The target is a bacterial GIY-YIG domain-containing protein.

Target sequence: MKYSYALLREGHREFYIGSTGDLRERLQQHNKGQVRSTAYRRPLRLIYYEGCLSVEDARRRERYLKTGRGGRYLKQRLASWIFEIQSNKLERH

Starting minibinder sequence: MSEKQLLAKIVLQEAAKMYPEFKEAIDAFIEEFLKNPEGGEQILKAEHEGKRLTIKARLEGNYLTVFDADEPVQ

In silico complex, binder last:
Amino acid sequence: MKYSYALLREGHREFYIGSTGDLRERLQQHNKGQVRSTAYRRPLRLIYYEGCLSVEDARRRERYLKTGRGGRYLKQRLASWIFEIQSNKLERH
Amino acid sequence: MSEKQLLAKIVLQEAAKMYPEFKEAIDAFIEEFLKNPEGGEQILKAEHEGKRLTIKARLEGNYLTVFDADEPVQ
């Protein structure tokens, strides 16, 4: 089993996209600062994940999610949540 | 069980590991989801001791996708 996932730093709009065979363990590594690419972006929230049985499909999916089209797909799937974050940011200040 | 059912069960059980306080609610959601895994998006909304969890799950081809739409309420 392989998972592709998206993490979001609270108060930010950028996604970190990764893949793993063990999602719980990998999320713990991110939040303990043990992953170089996200060590300065903590704390991170898991906002999306998906699984598939094929390793090839998982790799293909991760590559897609890291593209501009993949980012647009995630924004559409998370539209109401992202909209709430954007509205709060604009209204606060 | 079918391959789609197996995929859905494994992927959704990962949510139960990540949110152990919602395990019973997630397990019940899995049972409902497996009755018709190709029936489109299904949504779990649960509350436990003031915390809320919203999960949206859908089978898309060979992928079972899960969105965690809310943080638990304080």

All structures and outcomes here come from comparing computed models, and none was measured.

What happens with threonine in place of the binder's Arg58, a second-strand residue that only grazes target Arg77?

Prediction: The modelled interface is about as good, and the starting sequence remains the working design. Threonine also just brushes Arg77, suggesting that this contact matters little.

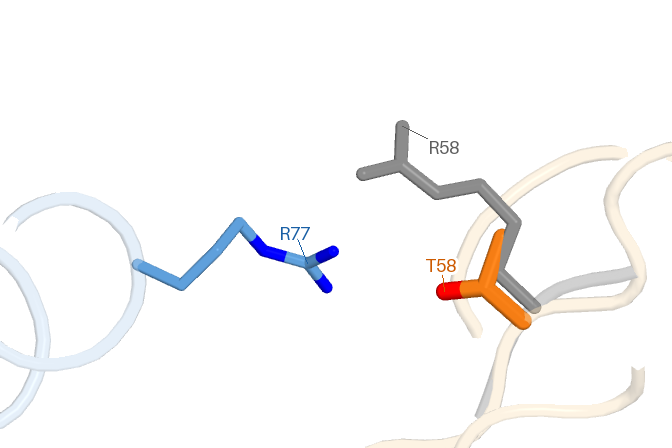
Threonine in place of Arg58 near target Arg77, with the old side chain gray, the new one orange and target residues blue. These views use one predicted model apiece and draw its polar contacts as dashes; some don't hold up in repeat predictions, and the text doesn't count them.

How about lysine in place of Arg58, with aspartate in place of Tyr63? On the binder's third strand, Tyr63 rests against target Cys52, Asp57 and Arg61 and hydrogen-bonds to the Asp57 backbone.

Prediction: This candidate comes out far behind and cannot be placed reliably on the target. Aspartate may be repelled by target Glu50 and Asp57, but neither mutation is tested alone.

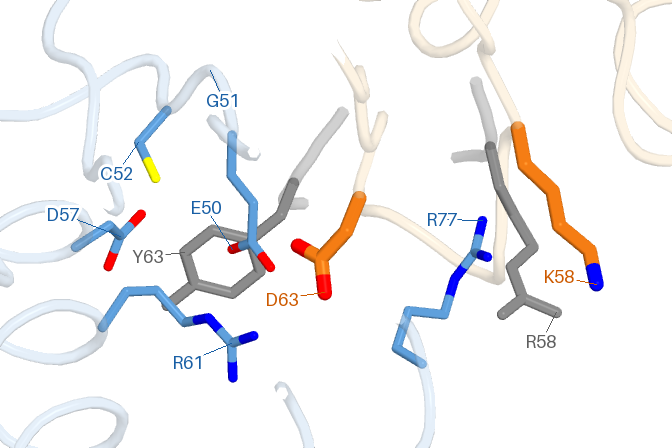
Aspartate for Tyr63 and lysine for Arg58, with target Cys52, Asp57, Arg61 and Arg77.

What follows from tyrosine in place of Met18, tryptophan in place of Thr65 and valine in place of Phe67? Met18, in the binder's first helix, touches target Leu23, Leu46 and Tyr49. On the third strand, Thr65 meets target Tyr48 and Glu50 and hydrogen-bonds to Arg77, while Phe67 covers target Tyr48, Arg77 and Leu78.

Prediction: The modelled interface deteriorates. Tyr18 reaches only target Leu27, Trp65 touches Tyr48 and Arg77 without the hydrogen bond, and Val67 keeps only Tyr48. Any of these losses could contribute.

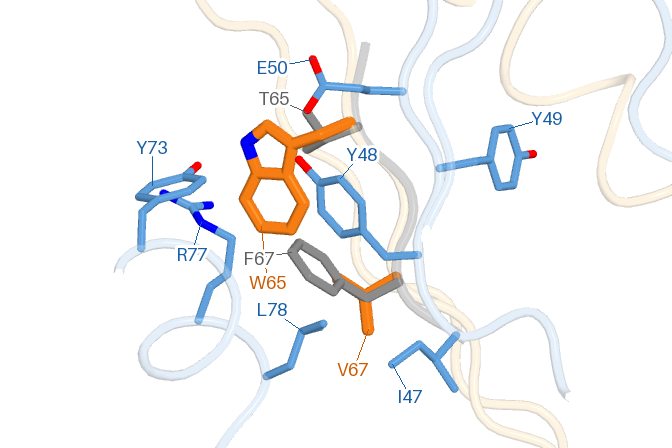
Tryptophan for Thr65 and valine for Phe67, with target Tyr48, Glu50, Arg77 and Leu78.

What does proline do in place of Asp68, whose third-strand backbone hydrogen-bonds to that of target Ile47?

Prediction: The result is a large predicted gain, and Pro68 enters the working design. Proline nestles against target Leu46 and Ile47, though the backbone bond is gone. Elsewhere, binder Lys56 gains contact with target Trp81 and a salt bridge to Glu84. A rigid, nonpolar ring probably suits this hydrophobic spot better than a carboxylate.

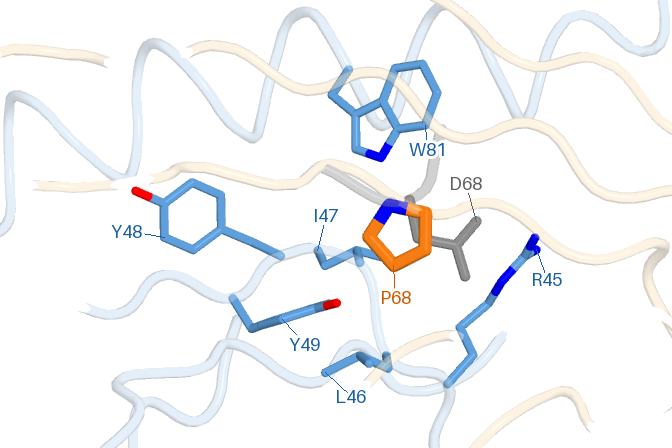
Proline for Asp68, with target Leu46, Ile47 and Tyr49.

How does arginine fare in place of Leu64, which pairs its third-strand backbone with target Gly51?

Prediction: It is computed to be highly unfavorable, and no trustworthy bound arrangement emerges. A long, charged side chain may disturb the strand pairing or the binder's fold, though no contacts are available to confirm this.

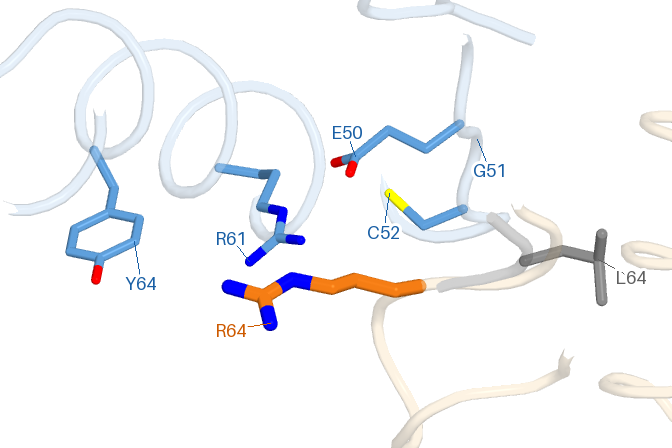
Arginine for Leu64, laid onto the earlier design's pose, with target Glu50, Gly51 and Cys52.

What about glutamate in place of Lys17 and glutamine in place of Phe67? Lys17, in the first helix, scarcely reaches target Arg24, while Phe67 now lies against target Tyr48, Arg77, Leu78 and Trp81.

Prediction: The pair comes out ahead and joins the working design. Glu17 leans on target Arg24, which also gains a salt bridge from binder Glu14. Gln67 keeps target Tyr48 and Trp81 and hydrogen-bonds to Arg77. Polar partners may suit these arginines, but the credit cannot be divided.

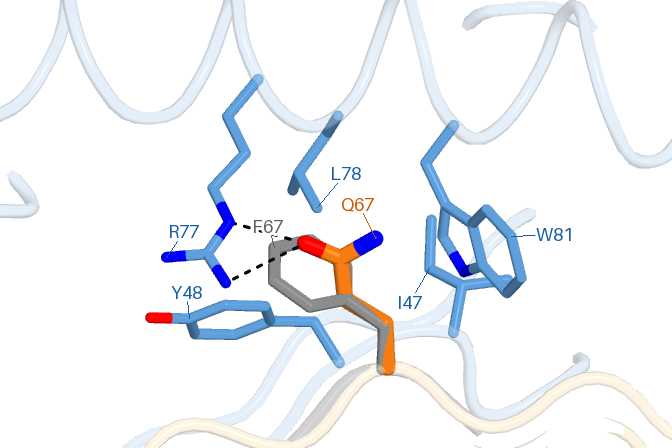
Glutamine for Phe67, with target Tyr48, Arg77, Leu78 and Trp81.

What if threonine stands in place of Tyr63, which still contacts target Cys52, Asp57 and Arg61?

Prediction: The candidate comes out about level, so tyrosine stays. Threonine keeps target Cys52 and Arg61 and trades Asp57 for Glu50, suggesting that the aromatic ring is dispensable.

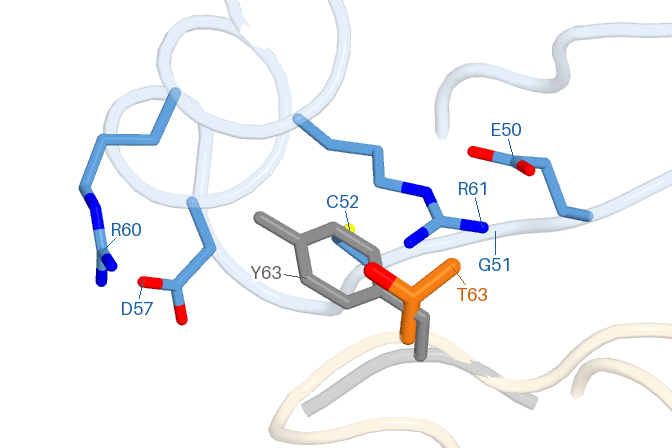
Threonine for Tyr63, with target Glu50, Cys52, Asp57 and Arg61.

And methionine in place of the same Tyr63, with its hydrogen bond to the backbone of target Asp57?

Prediction: Computed binding hardly changes. Methionine touches target Glu50, Cys52 and Arg61, and this packing may make up for the missing bond.

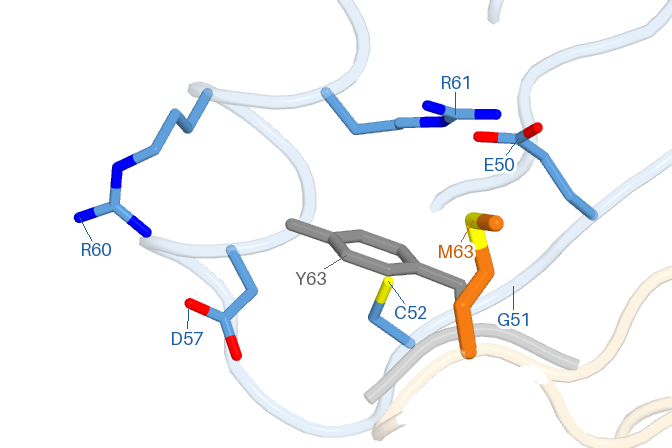
Methionine for Tyr63, with target Glu50, Cys52, Asp57 and Arg61.

What comes of lysine in place of Glu17, valine in place of Asp70 and asparagine in place of Glu71? Glu17 touches target Arg24. Late in the third strand, Asp70 holds target Arg45 through a backbone hydrogen bond and a salt bridge, while Glu71 has no lasting partner.

Prediction: The modelled interface improves, and all three mutations are carried forward. Val70 keeps the backbone bond without the salt bridge, Asn71 adds a hydrogen bond to target Arg45, and the restored Lys17 only skims Arg24. The new bond may help, although its effect is not isolated.

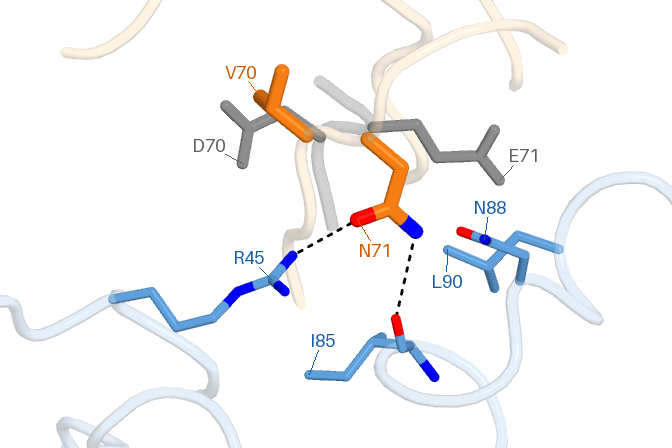
Asparagine for Glu71 and valine for Asp70, with target Arg45, Ile85 and Asn88.

How do asparagine in place of Ile10 and isoleucine in place of Thr65 compare? Ile10, in the first helix, touches target Met1, and Thr65 sits against target Tyr48 and Arg77, hydrogen-bonding to the latter.

Prediction: There is no clear predicted gain or loss, and neither is kept. Asn10 still meets target Met1, while Ile65 contacts Tyr48 and Glu50, perhaps offsetting the lost bond.

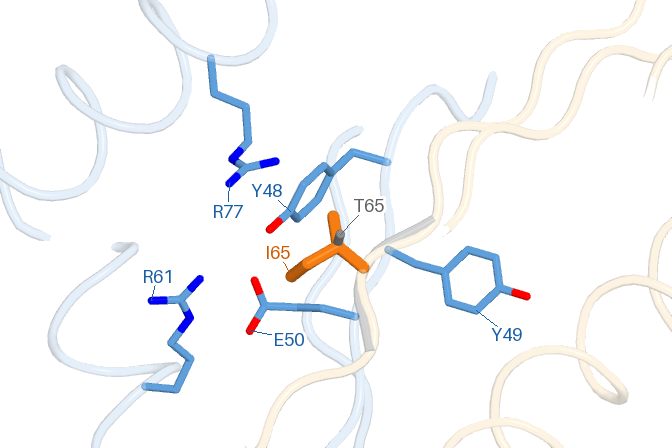
Isoleucine for Thr65, with target Tyr48, Glu50 and Arg77.

What is the effect of glutamate in place of Lys45, a first-strand binder residue with no persistent target contact?

Prediction: The charge reversal is computed to be neutral and is set aside. Glutamate finds no steady partner either, which probably explains the tie.

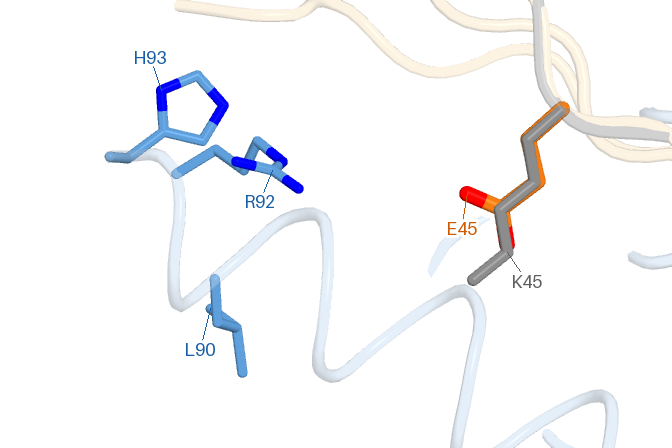
Glutamate for binder Lys45, with target Leu90, Arg92 and His93.

How does histidine do in place of Tyr63, which now touches target Cys52 and Arg61 and bonds to the Asp57 backbone?

Prediction: The modelled interface holds steady, and tyrosine remains. Histidine preserves both packing contacts without that bond, again suggesting that the bond is optional.

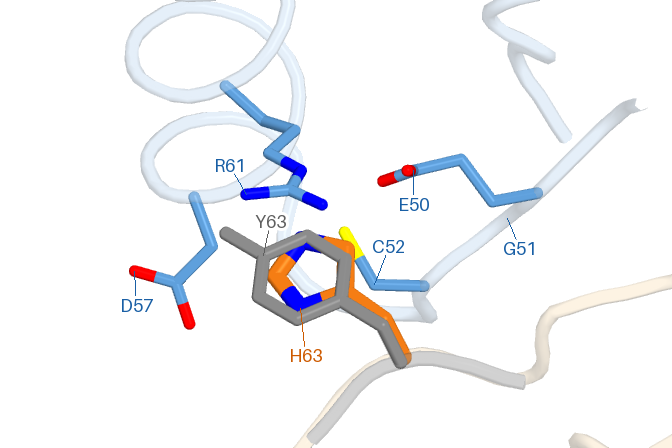
Histidine for Tyr63, with target Cys52, Asp57 and Arg61.

What happens with lysine in place of Glu60, a second-strand residue salt-bridged to target Arg77?

Prediction: Expected binding stays about the same, and glutamate is retained. Lysine puts a positive charge beside Arg77, so the contacts do not readily explain the absence of a penalty.

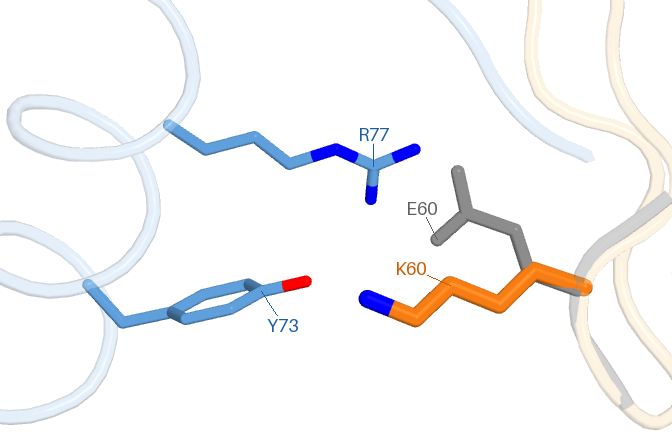
Lysine for Glu60, with target Tyr73 and Arg77.

What about phenylalanine in place of Gln74, which ends the binder's tail and makes only glancing contact with target Glu91?

Prediction: The candidate ties with the working design and is not adopted. The ring rests on target Arg92, but a contact from a presumably mobile end may be worth little.

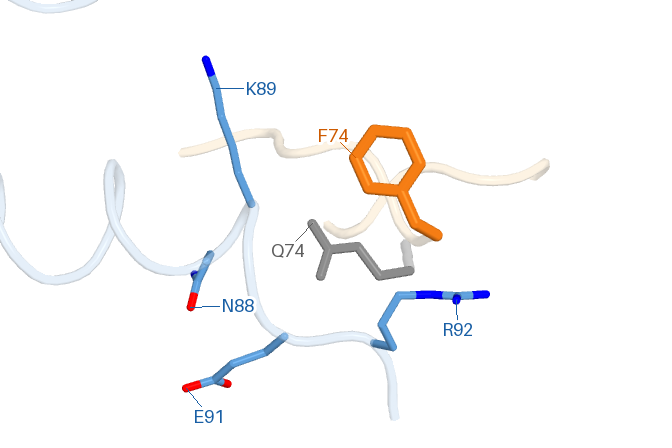
Phenylalanine for Gln74, with target Glu91 and Arg92.

What results from tryptophan in place of Met18 and tyrosine in place of Val66? Met18 now fits among target Leu23, Arg24, Leu27, Leu46 and Tyr49. Val66, on the third strand, touches target Tyr49 and pairs with its backbone.

Prediction: Together they are predicted to weaken binding greatly. Tyr66 keeps valine's contacts, but Trp18 loses target Leu46 and Tyr49, and binder Glu14 loses its packing against target Tyr3 and Leu23. Two larger rings may crowd the helix out of position, though either could be responsible.

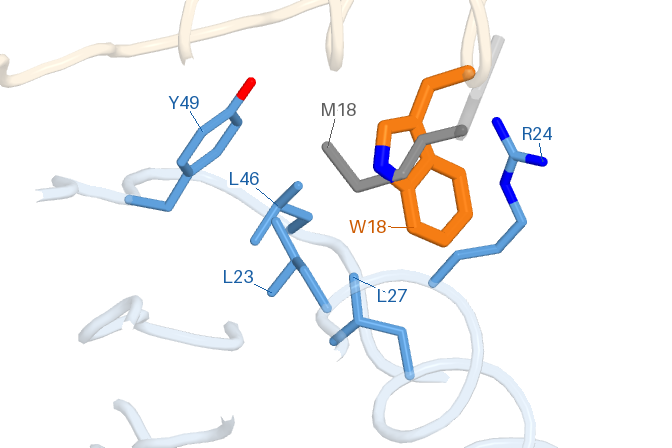
Tryptophan for Met18, with target Leu23, Arg24, Leu27, Leu46 and Tyr49.

What does tyrosine do in place of the binder's Lys45, which has no regular partner on the target?

Prediction: Modelled binding is essentially unchanged, so lysine stays. Tyrosine reaches target Glu91, Arg92 and His93, but this end of the target may be too flexible to reward extra contact.

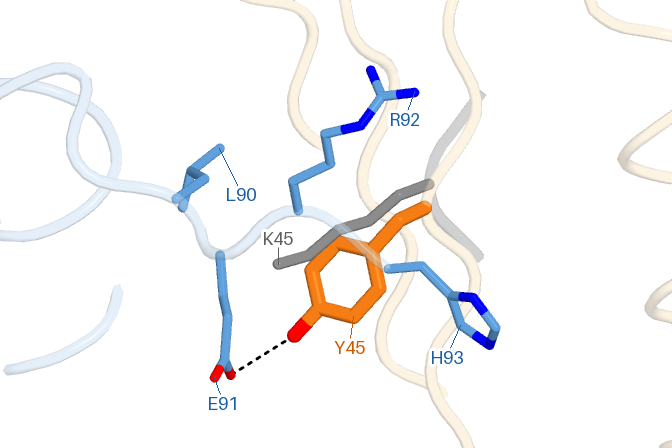
Tyrosine for binder Lys45, with target Glu91, Arg92 and His93.

How about serine in place of Tyr63 and phenylalanine in place of Gln67? Tyr63 contacts target Cys52, Arg61 and the Asp57 backbone, while Gln67 now lies on target Leu78 and Trp81.

Prediction: The pair brings a predicted loss. Ser63 hydrogen-bonds to target Glu50 and the Gly51 backbone but gives up tyrosine's packing. Phe67 adds contact with target Tyr48 and Arg77, while binder Thr65 loses its bond to Arg77. Either mutation could account for the decline.

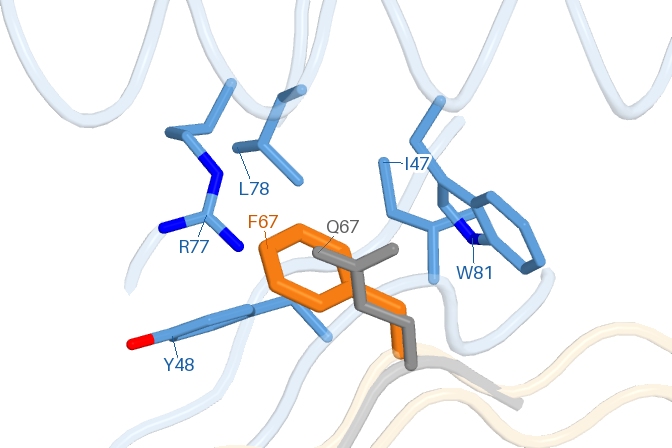
Phenylalanine for Gln67, with target Tyr48, Arg77, Leu78 and Trp81.

The best design overall differs from the start by Pro68, Gln67, Val70 and Asn71. It comes out far ahead of the start in the prediction, with a confidently modelled interface.

Final sequence: MSEKQLLAKIVLQEAAKMYPEFKEAIDAFIEEFLKNPEGGEQILKAEHEGKRLTIKARLEGNYLTVQPAVNPVQ

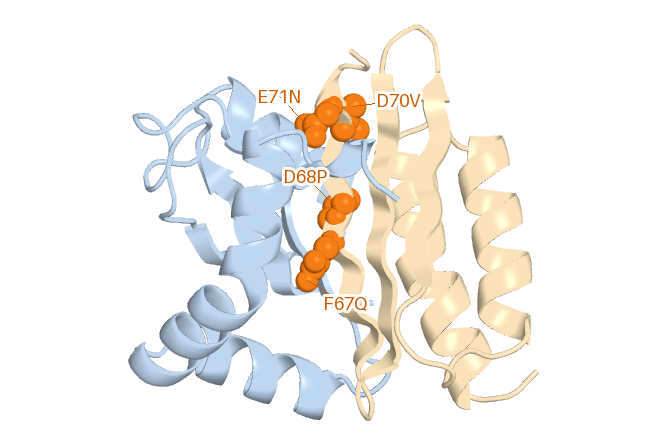
The whole final complex, with the target pale blue, the binder pale orange and side chains that differ from the start as orange spheres.

The predictions favor a binder whose third strand runs along target residues 45 to 51, with backbone hydrogen bonds from Leu64, Val66 and Val70. The clearest preference is for proline at binder position 68, against target Leu46 and Ile47. Glutamine at 67 near target Trp81, and valine at 70 and asparagine at 71 beside target Arg45, are favored only as parts of combinations. Position 63 accepts tyrosine, threonine, methionine or histidine, all of which touch target Cys52 and Arg61.

The binder's first helix supplies nonpolar contacts, with Leu7 on target Cys52 and Leu53, Val11 on Tyr3 and Tyr49, and flexible Met18 among Leu23, Leu46 and Tyr49. The predictions argue against arginine at binder position 64 and, less certainly because the mutations come in groups, against bulky aromatics at 18, 65 and 66 or aspartate and serine at 63. Extra contacts with the target's C-terminal end bring no computed advantage.